Designing a minibinder against an eel immunoglobulin domain

The target is an immunoglobulin domain-containing protein from the eels, Anguilliformes, and the sequence here may be just one domain of it.

Target sequence: MNTETILGSLAVTIFLLPGVLSDGWSVQHPAGPIYAVPGSAVIIPCLYGYPDPGQRYRVRSVMWCRNQAYCVTPRYVYHSEGIFPELAYQGRVEYLGDEANNCTLKINDLRVSDSGMYVFRFITDHPVEKLPGQAGVLLLVTGKTAGFLKSI

The starting design is a helical minibinder of 89 residues: MASELLRELESAIQAFENANRYTFDDARFRALKKFSAFLESGEATEDEVNFFIDKFAAALERMGFSSEELEELRQGFQEMYERYRRRHQ

Backbone model:
Amino acid sequence: MNTETILGSLAVTIFLLPGVLSDGWSVQHPAGPIYAVPGSAVIIPCLYGYPDPGQRYRVRSVMWCRNQAYCVTPRYVYHSEGIFPELAYQGRVEYLGDEANNCTLKINDLRVSDSGMYVFRFITDHPVEKLPGQAGVLLLVTGKTAGFLKSI
Amino acid sequence: MASELLRELESAIQAFENANRYTFDDARFRALKKFSAFLESGEATEDEVNFFIDKFAAALERMGFSSEELEELRQGFQEMYERYRRRHQ
């Protein structure tokens, strides 16, 4: 998403309009890749927020997906409502966050197939939703040990 | 004619189709919740599932999702339907 997109399309850029993209609407996680080996666990630190200084609104749903910028495909690593769970993660995922500002996720017993871009989304009862698609955090699970990791 | 769950799903998808840029995410997830309940019921037919997928994808297309993103979404819905169908065999 870029400045030209913001200026050229209200429907696509609703999440990127200057007045709509306030400091309060955010998802924050590590910018760089997280490296891990199969069989280990990973914690993806994550914080989120939206404009609610009076604690007037509530978070309705939180979700983590893999390789989806908007978490729109019904295939979730974690969903607070328990809908459409990706089967490969059954029993291996712990949501360590809350429904306020912590979105930290833990994945146990990592597999090479868990590699990918992990994206967090949340839905509130706030009358105006401003969270754009997210780049996410890259998780790289590799069967190689020190030699391969040194070349990354 | 239609089951209660199907009527609730149709209502939720209609609300999603009519959502504006301010209500889009909430309406989308409400529609997904109703769809999940419909699939869990074991009452969903393939034609009803495809109808929902087409309506859901059309709404996302209007919001600017690419054809590539929409194809991935359709595949995701089909995978979830197949999983639910096998559980209700």

The site on the target includes a loop from Y70 to R75, a stretch from E81 to L87, strand residues such as R60, R121 and I123, and a loop carrying D125, V128 and E129. All structures here are predicted, and every verdict on binding is computed from them rather than measured. Each design is compared with the best so far, called the reference.

1. What does K33->Y do, given that K33, in the binder's second helix, forms a salt bridge with the target's E81? Computed binding stays about level, and the reference stands. The binder adopts a different pose, with the tyrosine just grazing the target's F84, so this design says little about the salt bridge alone.

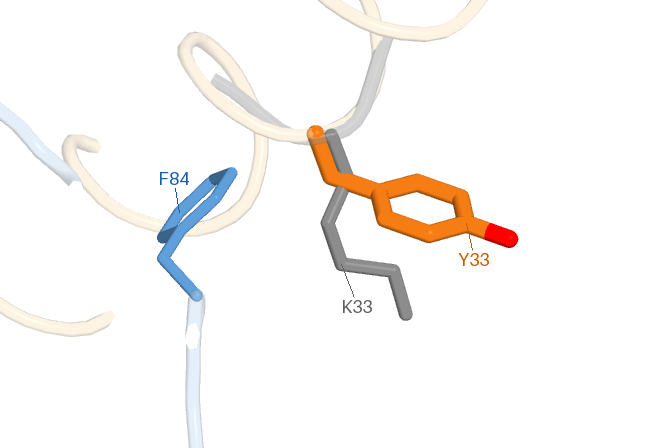
K33->Y near the target's F84, with the old binder laid onto the new pose; close-ups show the old side chain in gray, the new in orange and target residues in blue. These views use one predicted model apiece and draw its polar contacts as dashes; a bond that most other predictions lack is treated as absent in the text.

2. D26, in the same helix, has no steady contact with the target, so what comes of D26->L? Computed binding goes up, and this design becomes the reference. The leucine rests against the target's I123, while the binder's Y22 and R28 gain hydrogen bonds to the target backbone at E129 and Y70, respectively. Covering a hydrophobic side chain probably suits leucine better than a charged aspartate.

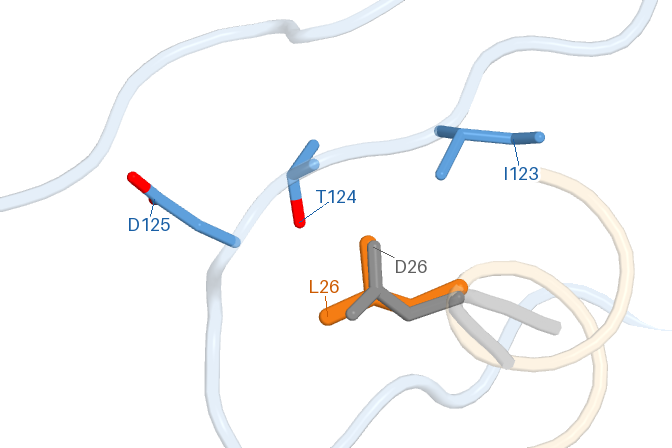
D26->L with the target's I123, T124 and D125.

3. How does L60->R fare, where the leucine in the binder's third helix lies against the target's V72? The modelled interaction gets weaker. The arginine still meets V72 and forms a salt bridge with the target's E129, but it also approaches the positive R121, and the hydrogen bonds just gained disappear. These costs seem to outweigh the new pairing.

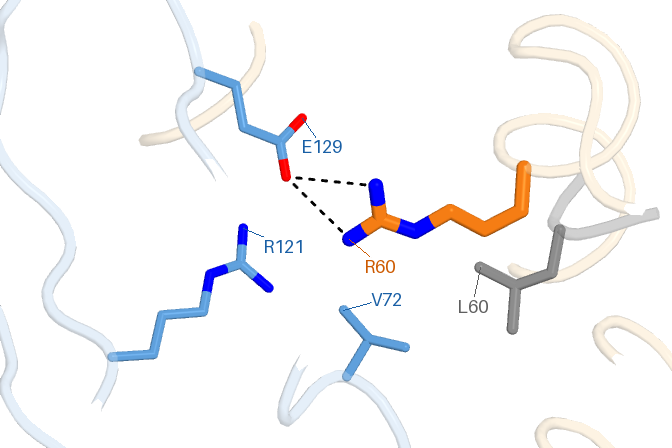
L60->R with the target's V72, R121 and E129.

4. What about L26->P, replacing the binder leucine that covers the target's I123? It comes out far behind in the prediction, which finds no reliable placement for the binder. Proline lacks the backbone NH used in helical hydrogen bonds, so it may distort this helix.

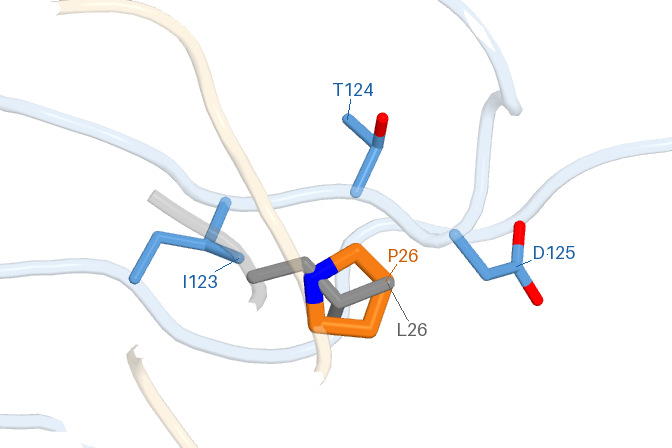
L26->P laid onto the earlier pose, with the target's I123, T124 and D125.

5. L39, in the binder's second helix, only brushes the target's F84 in the reference; what follows from L39->I? Computed binding goes down sharply, and the model cannot settle on a pose. So light a contact does not explain this. Isoleucine branches closer to the backbone, which might upset the binder's own helix packing.

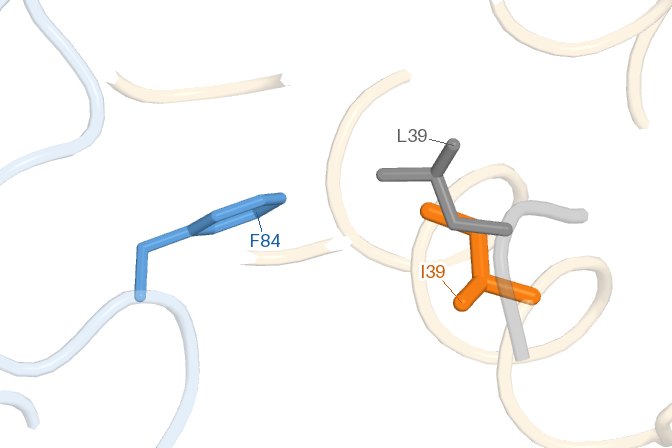
L39->I with the target's F84.

6. How does the leucine beside the target's I123 compare with an aromatic side chain, in L26->F? The edit is strongly disfavored by the calculation, and no dependable complex emerges. Both residues are hydrophobic, so shape is the likelier issue: a broad, rigid ring may not fit here.

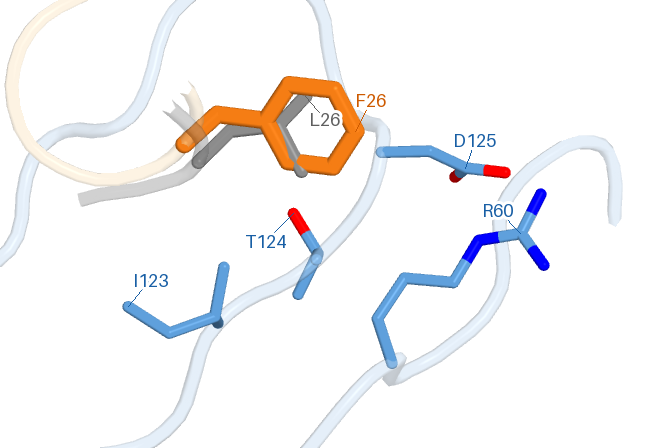
L26->F with the target's R60, I123, T124 and D125.

7. In the binder's fourth helix, R83 hydrogen bonds to the backbone of the target's P85 and leans on its L87, so where does R83->L lead? The modelled interaction gets stronger, giving a new reference. The leucine keeps the L87 contact without the hydrogen bond. Elsewhere the binder's L26 reaches the target's R60 and D125, and its L39 settles against F84, although its R28 loses backbone hydrogen bonds. The gain may owe as much to this reseating as to the leucine itself.

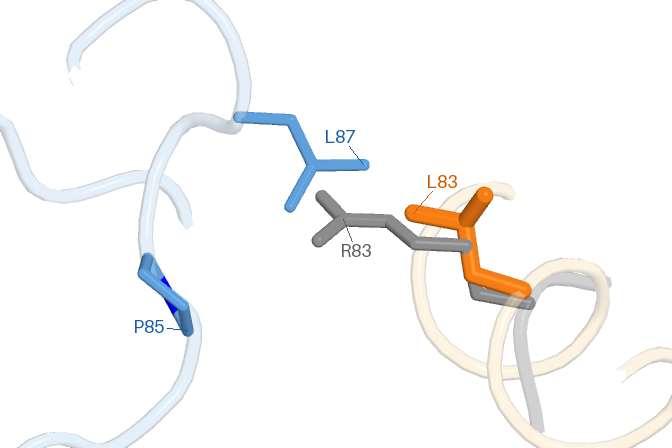
R83->L with the target's P85 and L87.

8. What is the effect of Y22->W, in the binder loop where tyrosine rests on the target's V128? This design comes out behind in the prediction. Tryptophan touches both V128 and E129, and the binder's R28 regains a backbone hydrogen bond, but its L26 loses contact with the target's R60. The larger ring may nudge the neighboring helix out of position.

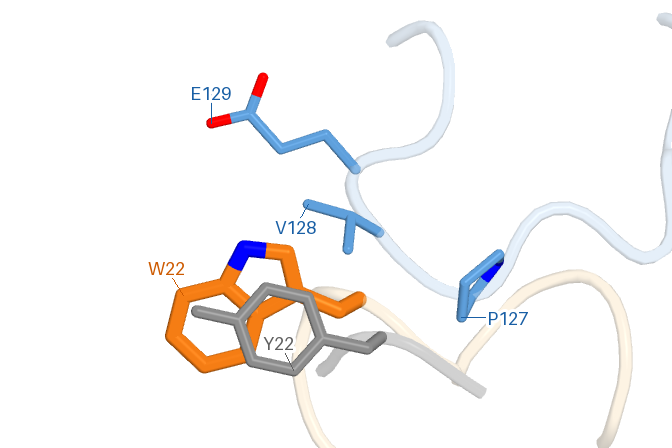
Y22->W with the target's P127, V128 and E129.

9. F77, in the binder's fourth helix, touches the target's P74 and F84; what happens with F77->L? The modelled interaction gets much weaker, leaving no trustworthy pose. An aromatic face suits both proline and phenylalanine rings, and the smaller leucine probably fills the space between them less well.

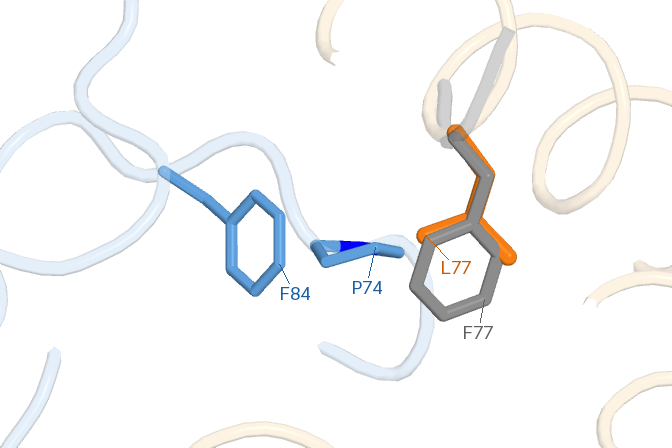
F77->L with the target's P74 and F84.

10. With the binder's L26 now touching the target's R60, I123 and D125, how does L26->H do? Computed binding falls steeply, and the binder's placement becomes uncertain. Polarity alone is an unlikely cause, since the starting aspartate allowed a complex. As with phenylalanine, a rigid ring may be the wrong shape.

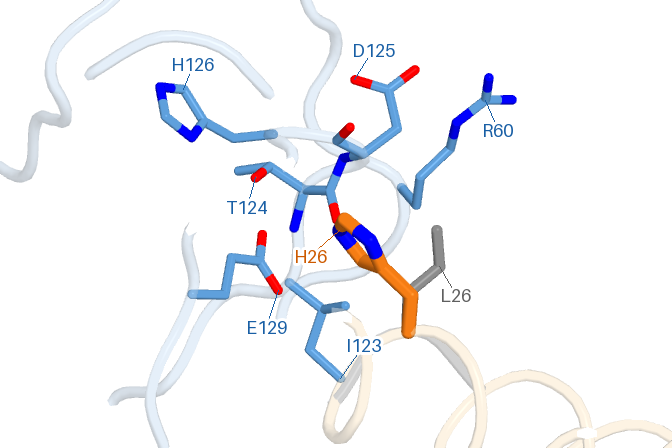
L26->H laid onto the earlier pose, with the target's R60, I123, D125 and E129.

11. Y84, in the binder's fourth helix, sits just within reach of the target's F84 and P85, so what does Y84->M bring? The calculation disfavors it. Methionine makes no lasting contact with the target. The tyrosine's light touch may be useful, or its ring may support the binder's own structure; the contacts cannot tell us which.

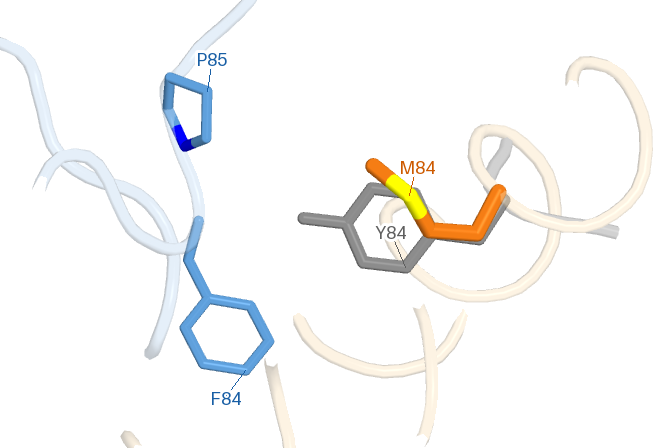
The binder's Y84->M with the target's F84 and P85.

12. And E79->Y, where the glutamate in that helix forms a salt bridge with the target's R75? Computed binding goes down. The tyrosine only skims the target's L87, apparently a poor exchange for an acid paired with an arginine.

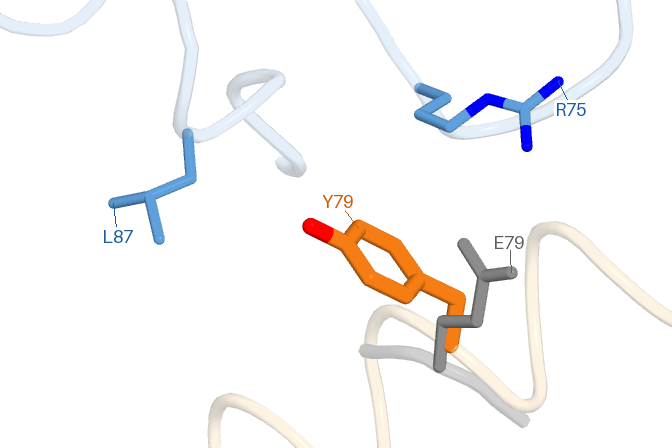
E79->Y with the target's R75 and L87.

13. The binder's L73, also in the fourth helix, lightly touches the target's V72, T73 and P74; what does L73->M change? It comes out ahead in the prediction and becomes the reference. Methionine makes the same faint contacts, so they do not explain the gain. Elsewhere the binder's Y22 meets the target's K130 and its R28 bonds to the C71 backbone, while its L26 leaves the target's R60. A flexible side chain may let the helices settle differently.

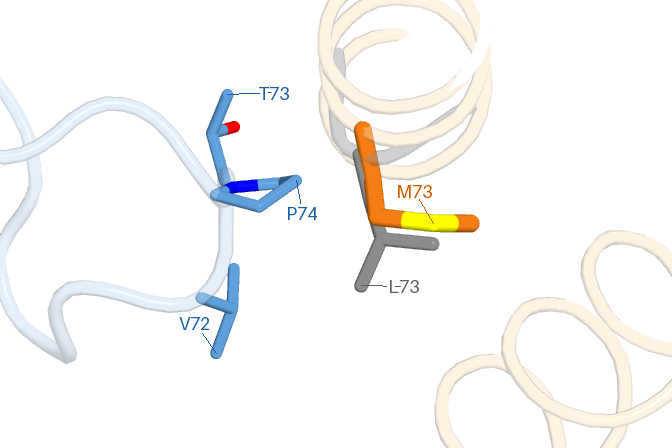
L73->M with the target's V72, T73 and P74.

14. One turn along, the binder's G76 grazes the target's T73, P74 and R75, so how does G76->A turn out? The calculation favors it, and it is carried forward as the reference. The added methyl group sits against P74 and R75, and the binder's F29 gains contact with the target's R60. Alanine likely fills a small gap, and it also supports a helix better than glycine does.

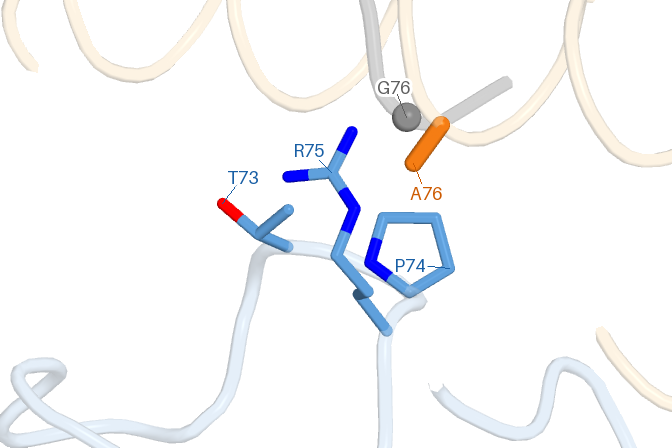
G76->A with the target's T73, P74 and R75.

15. What if L83->R restores the binder's original residue, where leucine now lies against the target's L87? Computed binding is essentially unchanged, so the leucine stays. Arginine also touches L87, presumably through its hydrocarbon stem. The advantage seen in design 7 thus appears to depend on the surrounding sequence.

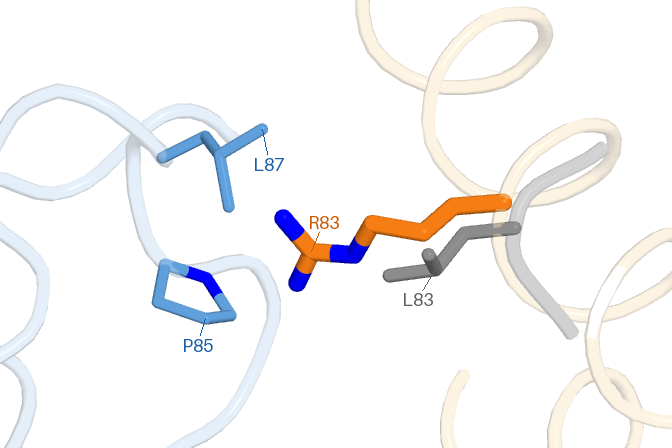
L83->R with the target's P85 and L87.

16. F29, in the binder's second helix, spreads across the target's R60, S61, H79, E81 and I123; what results from F29->D? The modelled interaction is about as strong as before, and the reference is kept. Aspartate hydrogen bonds to S61 and H79 and still touches I123, while the binder's K33 trades its E81 salt bridge for a hydrogen bond to S61. On this largely polar patch, hydrogen bonds seem able to substitute for a ring's coverage.

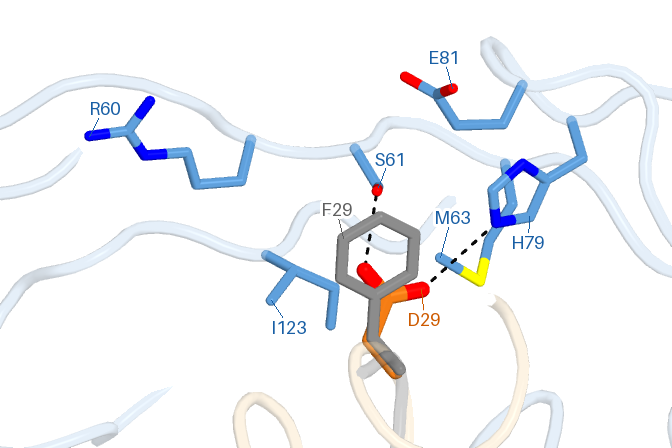
F29->D with the target's R60, S61, H79, E81 and I123.

17. With M73 and A76 now in the binder, how does F77->L behave at the contact with the target's P74 and F84? It falls behind in the prediction, though this time a pose holds. Leucine reaches both residues, but the binder's L39 loses the target's F84 and its L83 loses L87. The smaller side chain may shift the surrounding hydrophobic contacts.

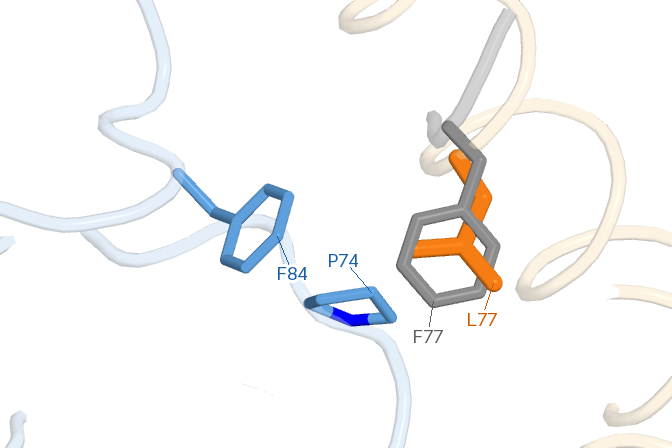
F77->L with the target's P74 and F84.

18. What does L60->R do in this reference, where the binder's leucine still lies against the target's V72? Computed binding goes down again. The arginine hydrogen bonds to the V72 backbone, but the binder's F65 loses the target's Y70, and its R28 nears the like-charged R121. Arginine has found different polar partners on the two occasions, and neither seems to repay disturbing a hydrophobic patch.

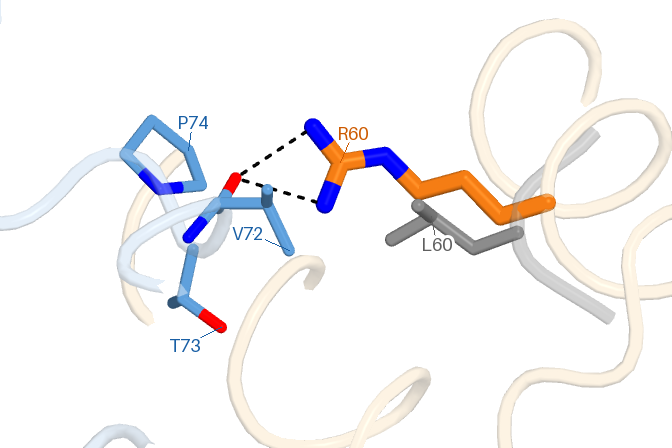
The binder's L60->R with the target's V72, T73 and P74.

The best design overall is design 14, which carries D26->L, R83->L, L73->M and G76->A. It comes out far ahead of the start in the prediction, with a confidently modelled interface.

Final sequence: MASELLRELESAIQAFENANRYTFDLARFRALKKFSAFLESGEATEDEVNFFIDKFAAALERMGFSSEELEEMRQAFQEMYELYRRRHQ

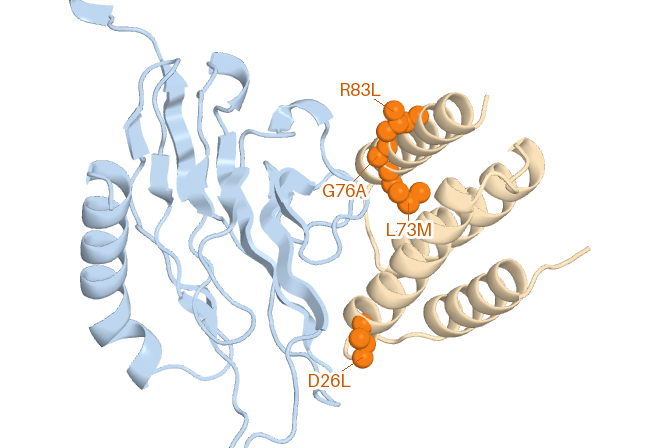
The final complex, with the target in pale blue, the binder in pale orange and the side chains that differ from the start as orange spheres.

What, then, does this target want? The predictions favor hydrophobic cover for its P74 and F84, with phenylalanine at binder position 77, alanine at 76 and methionine at 73. The binder's L32, L39 and M80 also surround F84, though only L39 was tested. Leucine is favored at binder position 26, against the target's I123, and at 60, against V72. The calculation also prefers keeping the binder's Y22 on the target's V128, its E79 paired with R75, and its Y84.

There is more freedom at binder position 29, where phenylalanine and aspartate do similarly, and at 83, where leucine and arginine do so in the final setting. Tyrosine at 33 leaves computed binding level but changes the pose. The predictions argue most strongly against proline, phenylalanine or histidine at 26, isoleucine at 39 and leucine at 77, and also against arginine at 60, even when it gains a salt bridge or hydrogen bond.